Biochemist: What is the starting design, and how does it sit on its target?

The target is a DUF6894 domain-containing protein from Hyphomicrobiales: MFYLYFHCAGPGEILIDRNGTEVLDLIEARDWAVTLARALVESAYGTRDFSDWHVYVSDEDDDEMLLIPFSAVMPTIH

The binder is an 85-residue minibinder: NPPPAGEMSPLDRLMAKIFIKKAREYRELKARGEVDIPIEEYFEREAKNLPPEAANYKVYFIPPKVSEMSPEELRAYLAELLAQN

Predicted complex (target, then binder):
Amino acid sequence: MFYLYFHCAGPGEILIDRNGTEVLDLIEARDWAVTLARALVESAYGTRDFSDWHVYVSDEDDDEMLLIPFSAVMPTIH
Amino acid sequence: NPPPAGEMSPLDRLMAKIFIKKAREYRELKARGEVDIPIEEYFEREAKNLPPEAANYKVYFIPPKVSEMSPEELRAYLAELLAQN
Repeated sequence: MFYLYFHCAGPGEILIDRNGTEVLDLIEARDWAVTLARALVESAYGTRDFSDWHVYVSDEDDDEMLLIPFSAVMPTIH
Repeated sequence: NPPPAGEMSPLDRLMAKIFIKKAREYRELKARGEVDIPIEEYFEREAKNLPPEAANYKVYFIPPKVSEMSPEELRAYLAELLAQN
């Protein structure tokens, strides 16, 4: 069991997760990070470039647990 | 030197750590009942204690219980949040 914070950071901008989420393991943590990143990209309706953005996942002591680039979670454009 | 593609810039990573630490300080103070202002106001009051580079960043706060939102609610909230400048 982990209690983690899922922040989104890009050039000159950061969305701070002030609430945190309990997850069973790092697989579940990654799944939530992917979900959050995709929602953020979709909320911009193609008006923003998120390729330099990351989900920064920290624990309760602010230690970096995962750093997931948005480029790794964006769908292929065809 | 720009970072390699897909890597977080050293400045952005450093700033993220600083803001995340500040958010933890707020959570701890709030939990002890030592602050009762919104986190946004706390960050404004604390701006003088941050590196000068922090003034060039836009800091947003994800709402409580975002994990309980529907996909439509989450997208709408994030769109509104990003529209704040």

Structural biologist: All structures and binding effects here are computed, not measured. The binder's strand, Lys58 to Ile62, pairs backbone to backbone with target Gly12, Ile14 and Ile16. Its first helix lies over target Tyr56 and forms salt bridges with target Asp61, Asp62 and Glu64. Its fourth helix rests against the target helix bearing Ala39, Leu40 and Ser43.

Biochemist: What does N1M+L78F do in the first round?

Structural biologist: It leaves the score about level, so the start remains our baseline, the best design so far. Binder position 1 has no steady contact either way. Phe78 keeps the leucine's contacts with target Ala39 and Leu40 and adds Leu15 and Leu36, while binder Ala79 leaves target Ser43.

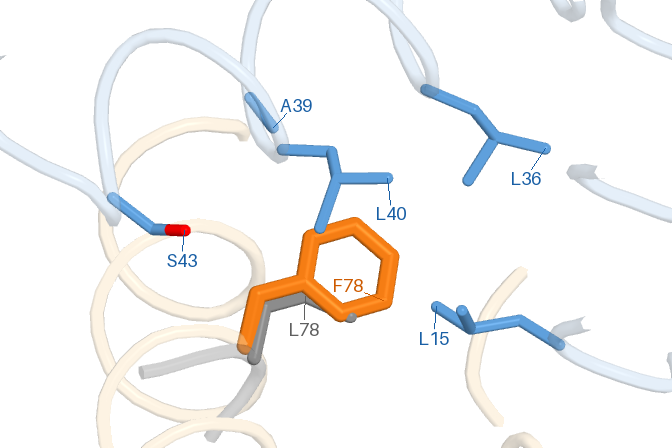
L78F, with the old side chain gray, the new one orange, and target Leu15, Leu36, Ala39 and Leu40 blue. Dashes in these pictures mark polar contacts in a single prediction; a bond that most other predictions lack is treated as absent in the text.

Biochemist: And K58T, on the strand?

Structural biologist: No real change is predicted. Threonine gives up the lysine's packing against target Glu13 but keeps the hydrogen bonds to Gly12 and Ile14, which use only the backbone.

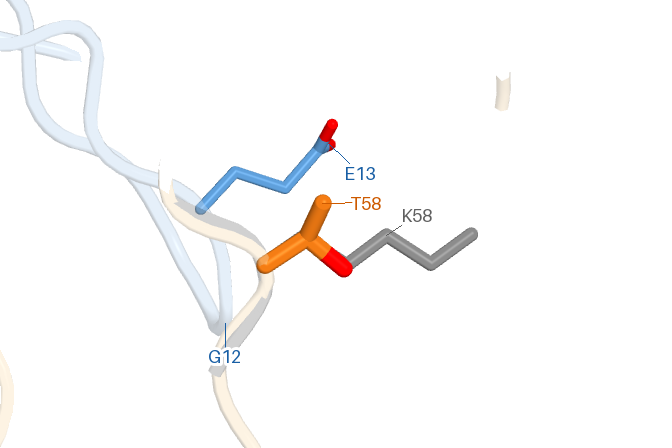
K58T beside target Gly12 and Glu13.

Biochemist: What about K17V, in the first helix?

Structural biologist: It roughly ties with the baseline. Lys17 hydrogen-bonds to target Tyr56, packs against it and forms a salt bridge with Glu64, whereas valine only grazes Tyr56. Those lysine contacts appear dispensable.

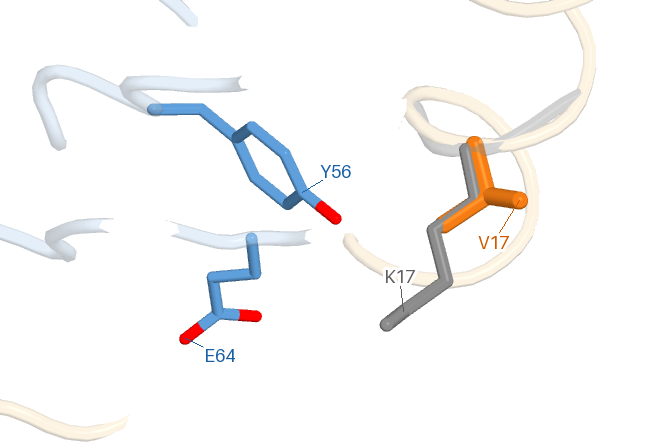
K17V with target Tyr56 and Glu64.

Biochemist: How does A79L fare?

Structural biologist: It is neutral by the score. Both side chains rest against target Ser43 from the fourth helix, and the larger one finds no additional partner.

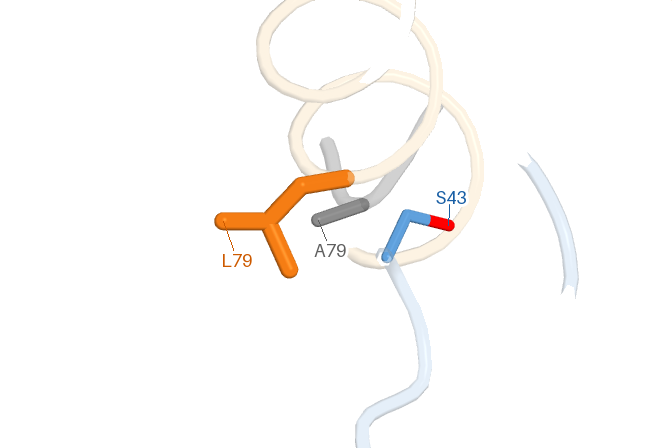
A79L next to target Ser43.

Biochemist: What comes of R27I+F61Y?

Structural biologist: A predicted loss, so neither is kept. In the first helix, Arg27 packs against and hydrogen-bonds to target Tyr5; isoleucine meets target Arg18 instead. Tyr61 keeps the strand's contact with target Ile16 and also reaches Arg18. Binder Arg24 picks up Tyr5 but loses its salt bridge to target Asp61. The rearranged polar network may be the cost, though neither mutation is isolated.

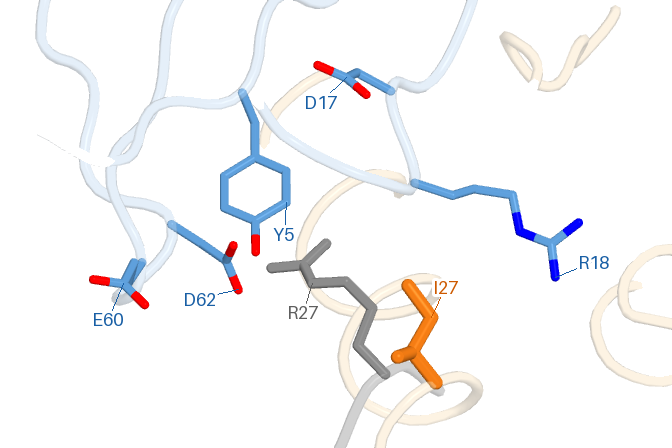
R27I among target Tyr5, Asp17, Arg18, Glu60 and Asp62.

Biochemist: And L74I+R75A, in the fourth helix?

Structural biologist: The pair is predicted to stabilize the complex and becomes the baseline. Position 74 shifts from target Ala39 to Leu36. Ala75 gives up the arginine's salt bridge to target Glu42 and sits against Ala39 and Leu40. Contacts also move elsewhere, with binder Ile20 reaching target Ile14. A small side chain may let the helices settle together better, but the credit belongs to the pair.

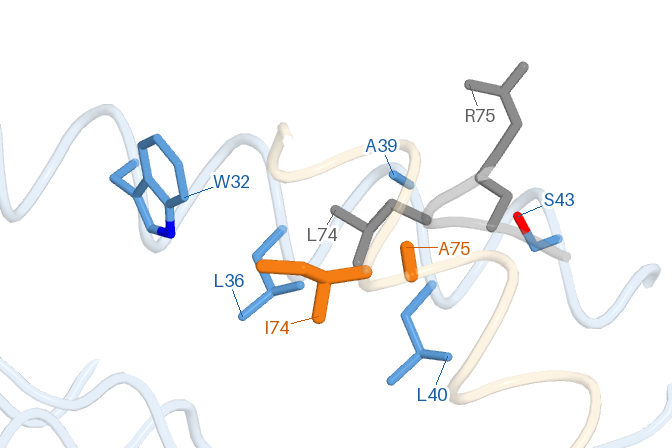
L74I+R75A near target Trp32, Leu36, Ala39 and Leu40, with the old binder overlaid on the new pose.

Biochemist: What does P63S do, just past the strand?

Structural biologist: It brings a predicted gain and is carried forward. Serine keeps the backbone hydrogen bond to target Asn19 and adds a hydrogen bond to Arg18. Binder Ile62 now pairs its backbone with Arg18 too, and binder Pro64 bonds to Asn19. Proline's ring restricts the backbone, so removing it plausibly lets the strand pairing run further.

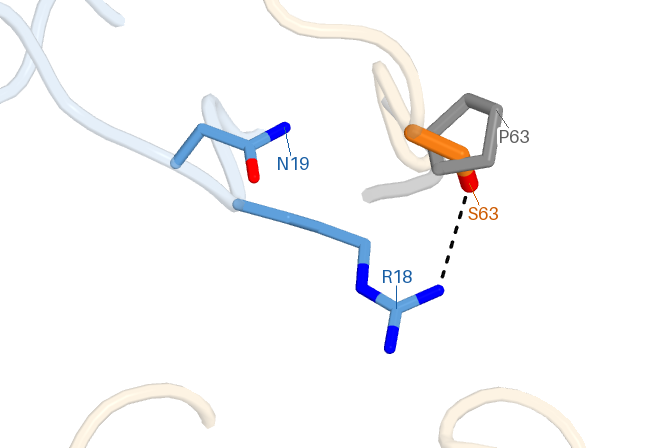
P63S with target Arg18 and Asn19.

Biochemist: How about S63G+V66L in that loop?

Structural biologist: The score hardly moves, and Ser63 stays. Glycine loses the bond to target Arg18 but keeps the one to Asn19. Leu66 packs against target Trp32, which valine only brushes, while binder Ser67 loses packing there and at target Thr21. Perhaps being free of proline matters more than having serine, unless Leu66 compensates.

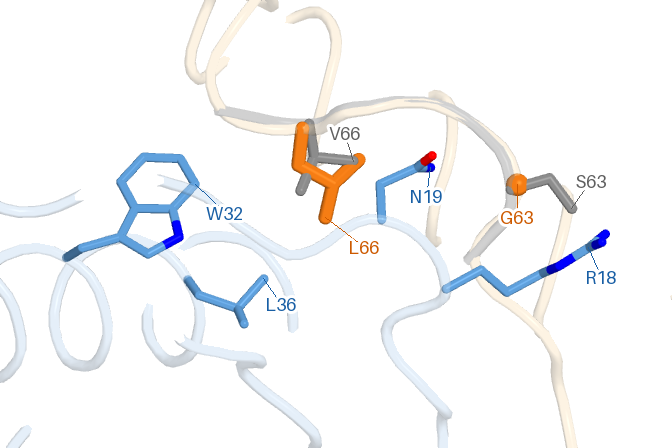
S63G+V66L with target Arg18, Asn19, Trp32 and Leu36.

Biochemist: What happens with A16S+I39Y?

Structural biologist: That variant is inferior by the score. Binder position 16 still touches target Tyr56, and position 39, in the second helix, still touches target Arg18. The contacts don't explain the loss.

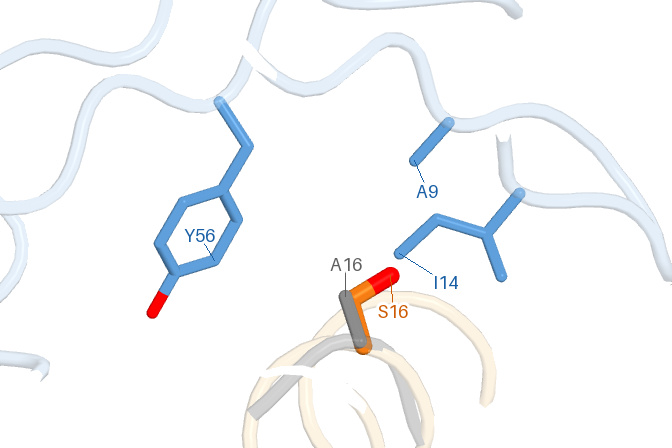
A16S near target Ala9, Ile14 and Tyr56.

Biochemist: And L78F alone, on this baseline?

Structural biologist: Neither gain nor loss is predicted. Leu78 now touches only target Leu40, and phenylalanine adds Leu15, Leu36 and Ala39. As in the first round, the hydrophobic patch accommodates the ring without apparent benefit.

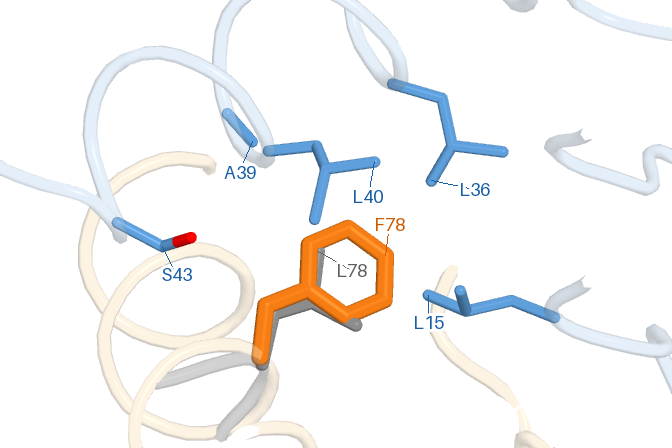
L78F among target Leu15, Leu36, Ala39 and Leu40.

Biochemist: What about L78Y?

Structural biologist: It also comes out about even, so leucine stays. Tyrosine lies against target Leu15, Ala39 and Leu40. In the binder's loop, Lys65 gains a hydrogen bond to target Tyr3 as Ser67 loses one to target Thr21. Position 78 seems to accept several bulky side chains.

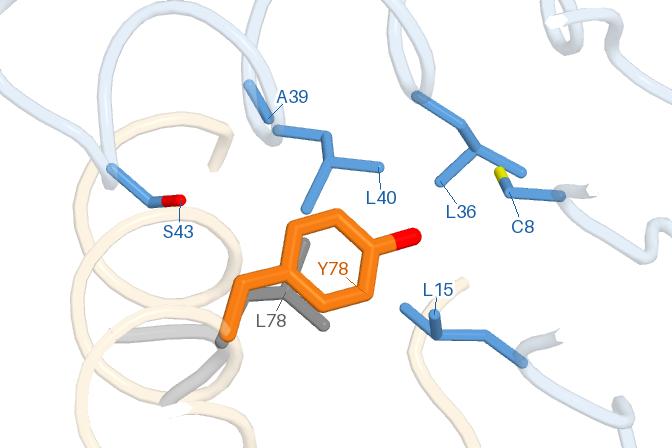
L78Y among target Cys8, Leu15, Ala39 and Leu40.

Biochemist: How does the round with K17R+I74Q go?

Structural biologist: The pair is predicted to destabilize the complex. Arg17 loses the lysine's bonds to target Tyr56 and Glu64. Ile74, which in this baseline packs against target Trp32 and Ala39, becomes a glutamine that only skims that helix. Binder Ile62 and Ser63 also lose their bonds to target Arg18. Since valine is tolerated at 17, I suspect the polar glutamine facing a hydrophobic surface, though it isn't tested alone.

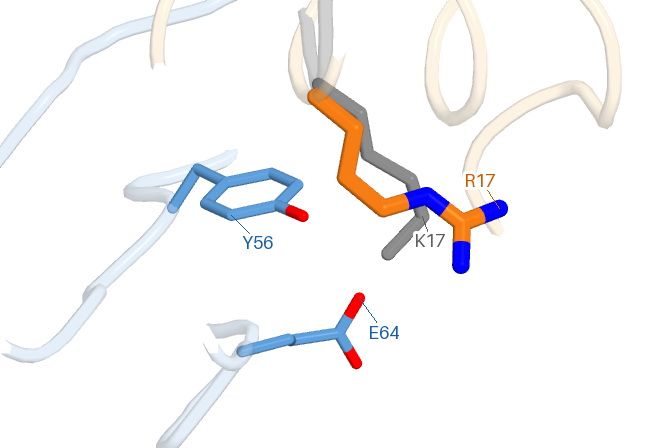
K17R beside target Tyr56 and Glu64.

Biochemist: And R24L+I62A?

Structural biologist: That is a large predicted loss. Leu24 still touches target Asp61 but cannot replace the arginine's salt bridge to Asp62. Ala62 keeps the strand's backbone bonds yet loses packing against target Ile16. Binder Lys17 and Ser67 lose polar contacts too. Removing a charge beside an acidic loop and trimming a hydrophobic strand residue could both hurt, and their shares can't be separated.

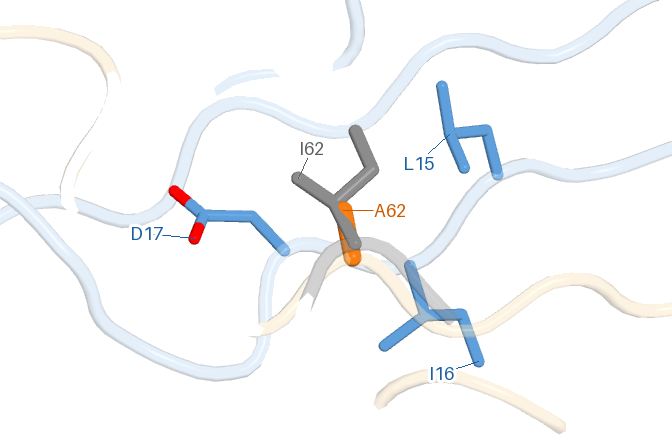
I62A with target Leu15, Ile16 and Asp17.

Biochemist: What does I20R do in the first helix?

Structural biologist: By the score, it is inferior to the baseline. Arginine keeps the contacts with target His7, Tyr56 and Asp62, and adds hydrogen bonds to Tyr56 and the Asp62 backbone. Meanwhile binder Lys17 loses its hold on target Tyr56 and Glu64. Given K17V, that alone seems insufficient; more likely, partly burying a charge costs more than the new bonds repay.

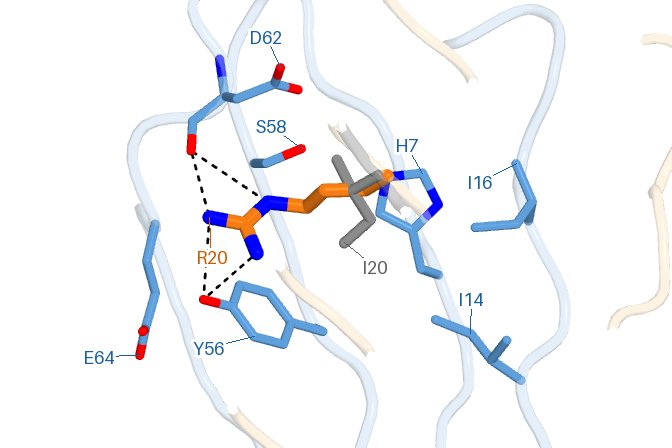
I20R among target His7, Tyr56, Asp62 and Glu64.

Biochemist: What about R13N+A75H?

Structural biologist: Together they are predicted to destabilize the complex. In the first helix, the short, neutral Asn13 loses the salt bridge to target Glu64. Ala75 sits against target Ala39 and Ser43, whereas histidine contacts Glu42, Ser43 and Tyr45 and bonds to the Glu42 backbone. Binder Ile74 also leaves Ala39. Either the missing charge or the bulk between the helices could be responsible.

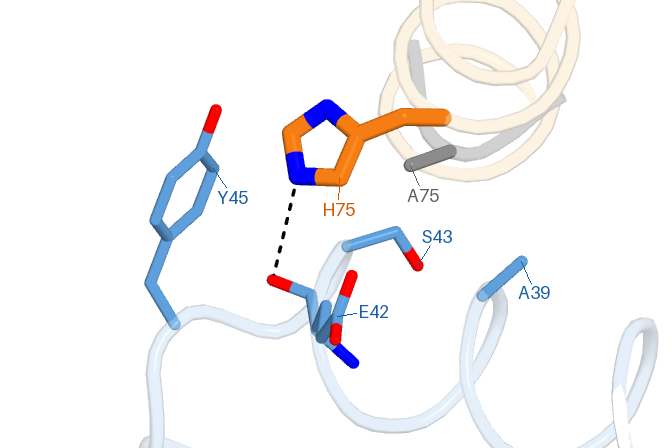
A75H near target Ala39, Glu42, Ser43 and Tyr45.

Biochemist: And G6S+E7H, in the N-terminal loop?

Structural biologist: The prediction is essentially unchanged. Position 6 keeps its backbone hydrogen bond to target His54, and either residue at 7 scarcely reaches that histidine, so these side chains seem to matter little.

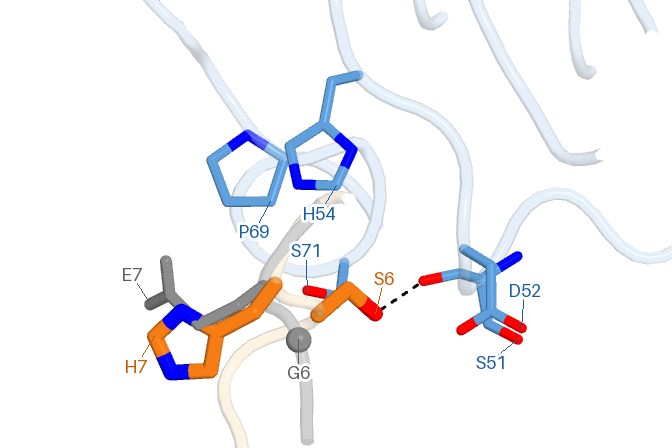
G6S+E7H near target Asp52, His54 and Pro69.

Biochemist: How does R13Q+L81Y compare?

Structural biologist: It gives a predicted loss. Gln13 hydrogen-bonds to target Glu64 in place of the salt bridge, and binder Lys17 loses its own bridge to Glu64. In the fourth helix, Leu81 lightly touches target Leu15, while tyrosine finds no lasting partner. Both variants lacking Arg13 fall behind, which suggests its charge matters, but each carries a second mutation.

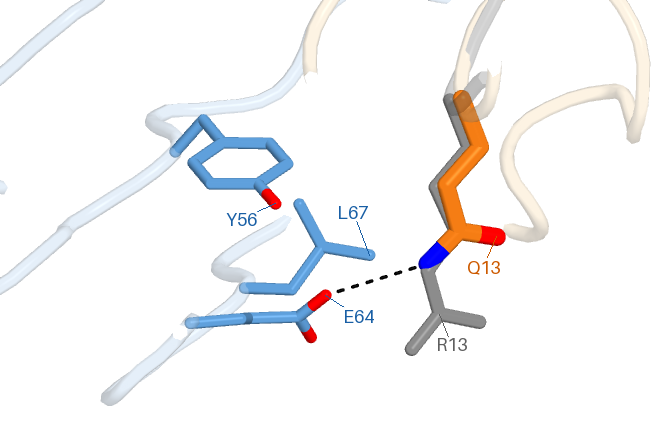
R13Q with target Tyr56, Glu64 and Leu67.

Biochemist: What does K58T do on the present baseline?

Structural biologist: Again the score is about level. The backbone bonds to target Gly12 and Ile14 persist, and binder Tyr60 gains a hydrogen bond to target Glu13 with no evident benefit.

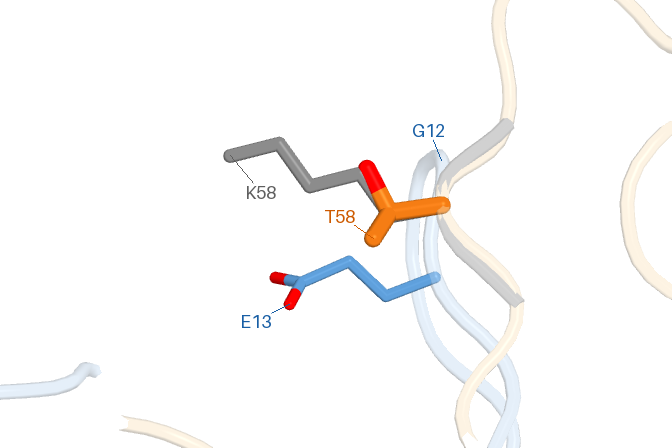
K58T alongside target Gly12 and Glu13.

Biochemist: And G6D+V66L?

Structural biologist: It roughly matches the baseline and isn't kept. Asp6 retains the backbone bond to target His54 and adds contact with Pro69. Leu66 again meets target Trp32, while binder Ser67 loses packing against target Thr21. The extra loop contacts seem to add little.

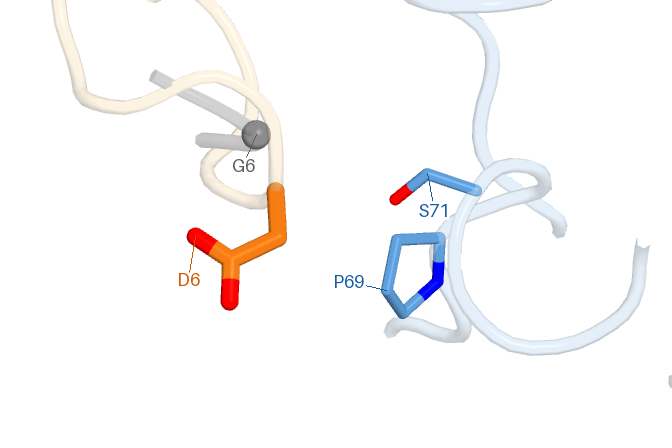
G6D beside target Pro69 and Ser71.

Biochemist: Which design is best overall?

Structural biologist: The one carrying P63S+L74I+R75A. It is far superior to the start by the score, and its interface is predicted with confidence.

Its sequence is: NPPPAGEMSPLDRLMAKIFIKKAREYRELKARGEVDIPIEEYFEREAKNLPPEAANYKVYFISPKVSEMSPEEIAAYLAELLAQN

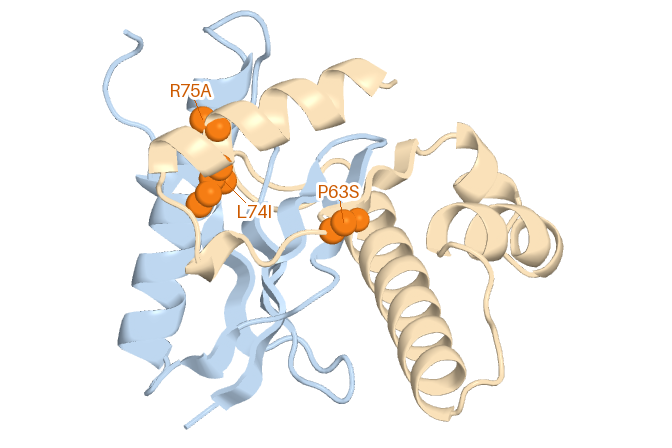
The whole final complex, with the target pale blue, the binder pale orange and the side chains of P63S+L74I+R75A as orange spheres.

Biochemist: So what does this target want from a binder?

Structural biologist: The predictions favor a strand paired along target Gly12 to Arg18, with hydrophobic Ile62 followed by a small residue such as serine in place of proline. In the first helix they favor nonpolar Ile20 against target His7 and Tyr56, flanked by Arg13 and Arg24 for target Glu64 and Asp62, with Arg27 on target Tyr5. In the fourth helix they favor hydrophobic Ile74 and small Ala75 around target Ala39. Of these preferences, only those at 20 and 63 rest on single mutations; the others are inferred from pairs.

Binder positions 6, 7, 58, 66, 78 and 79 tolerate the substitutions tried, and added contact there brings no predicted gain. The predictions argue against arginine at 20 and, more tentatively, against removing the first helix's interface arginines, shrinking 62, making 74 polar, enlarging 75 or combining Ser16 with Tyr39.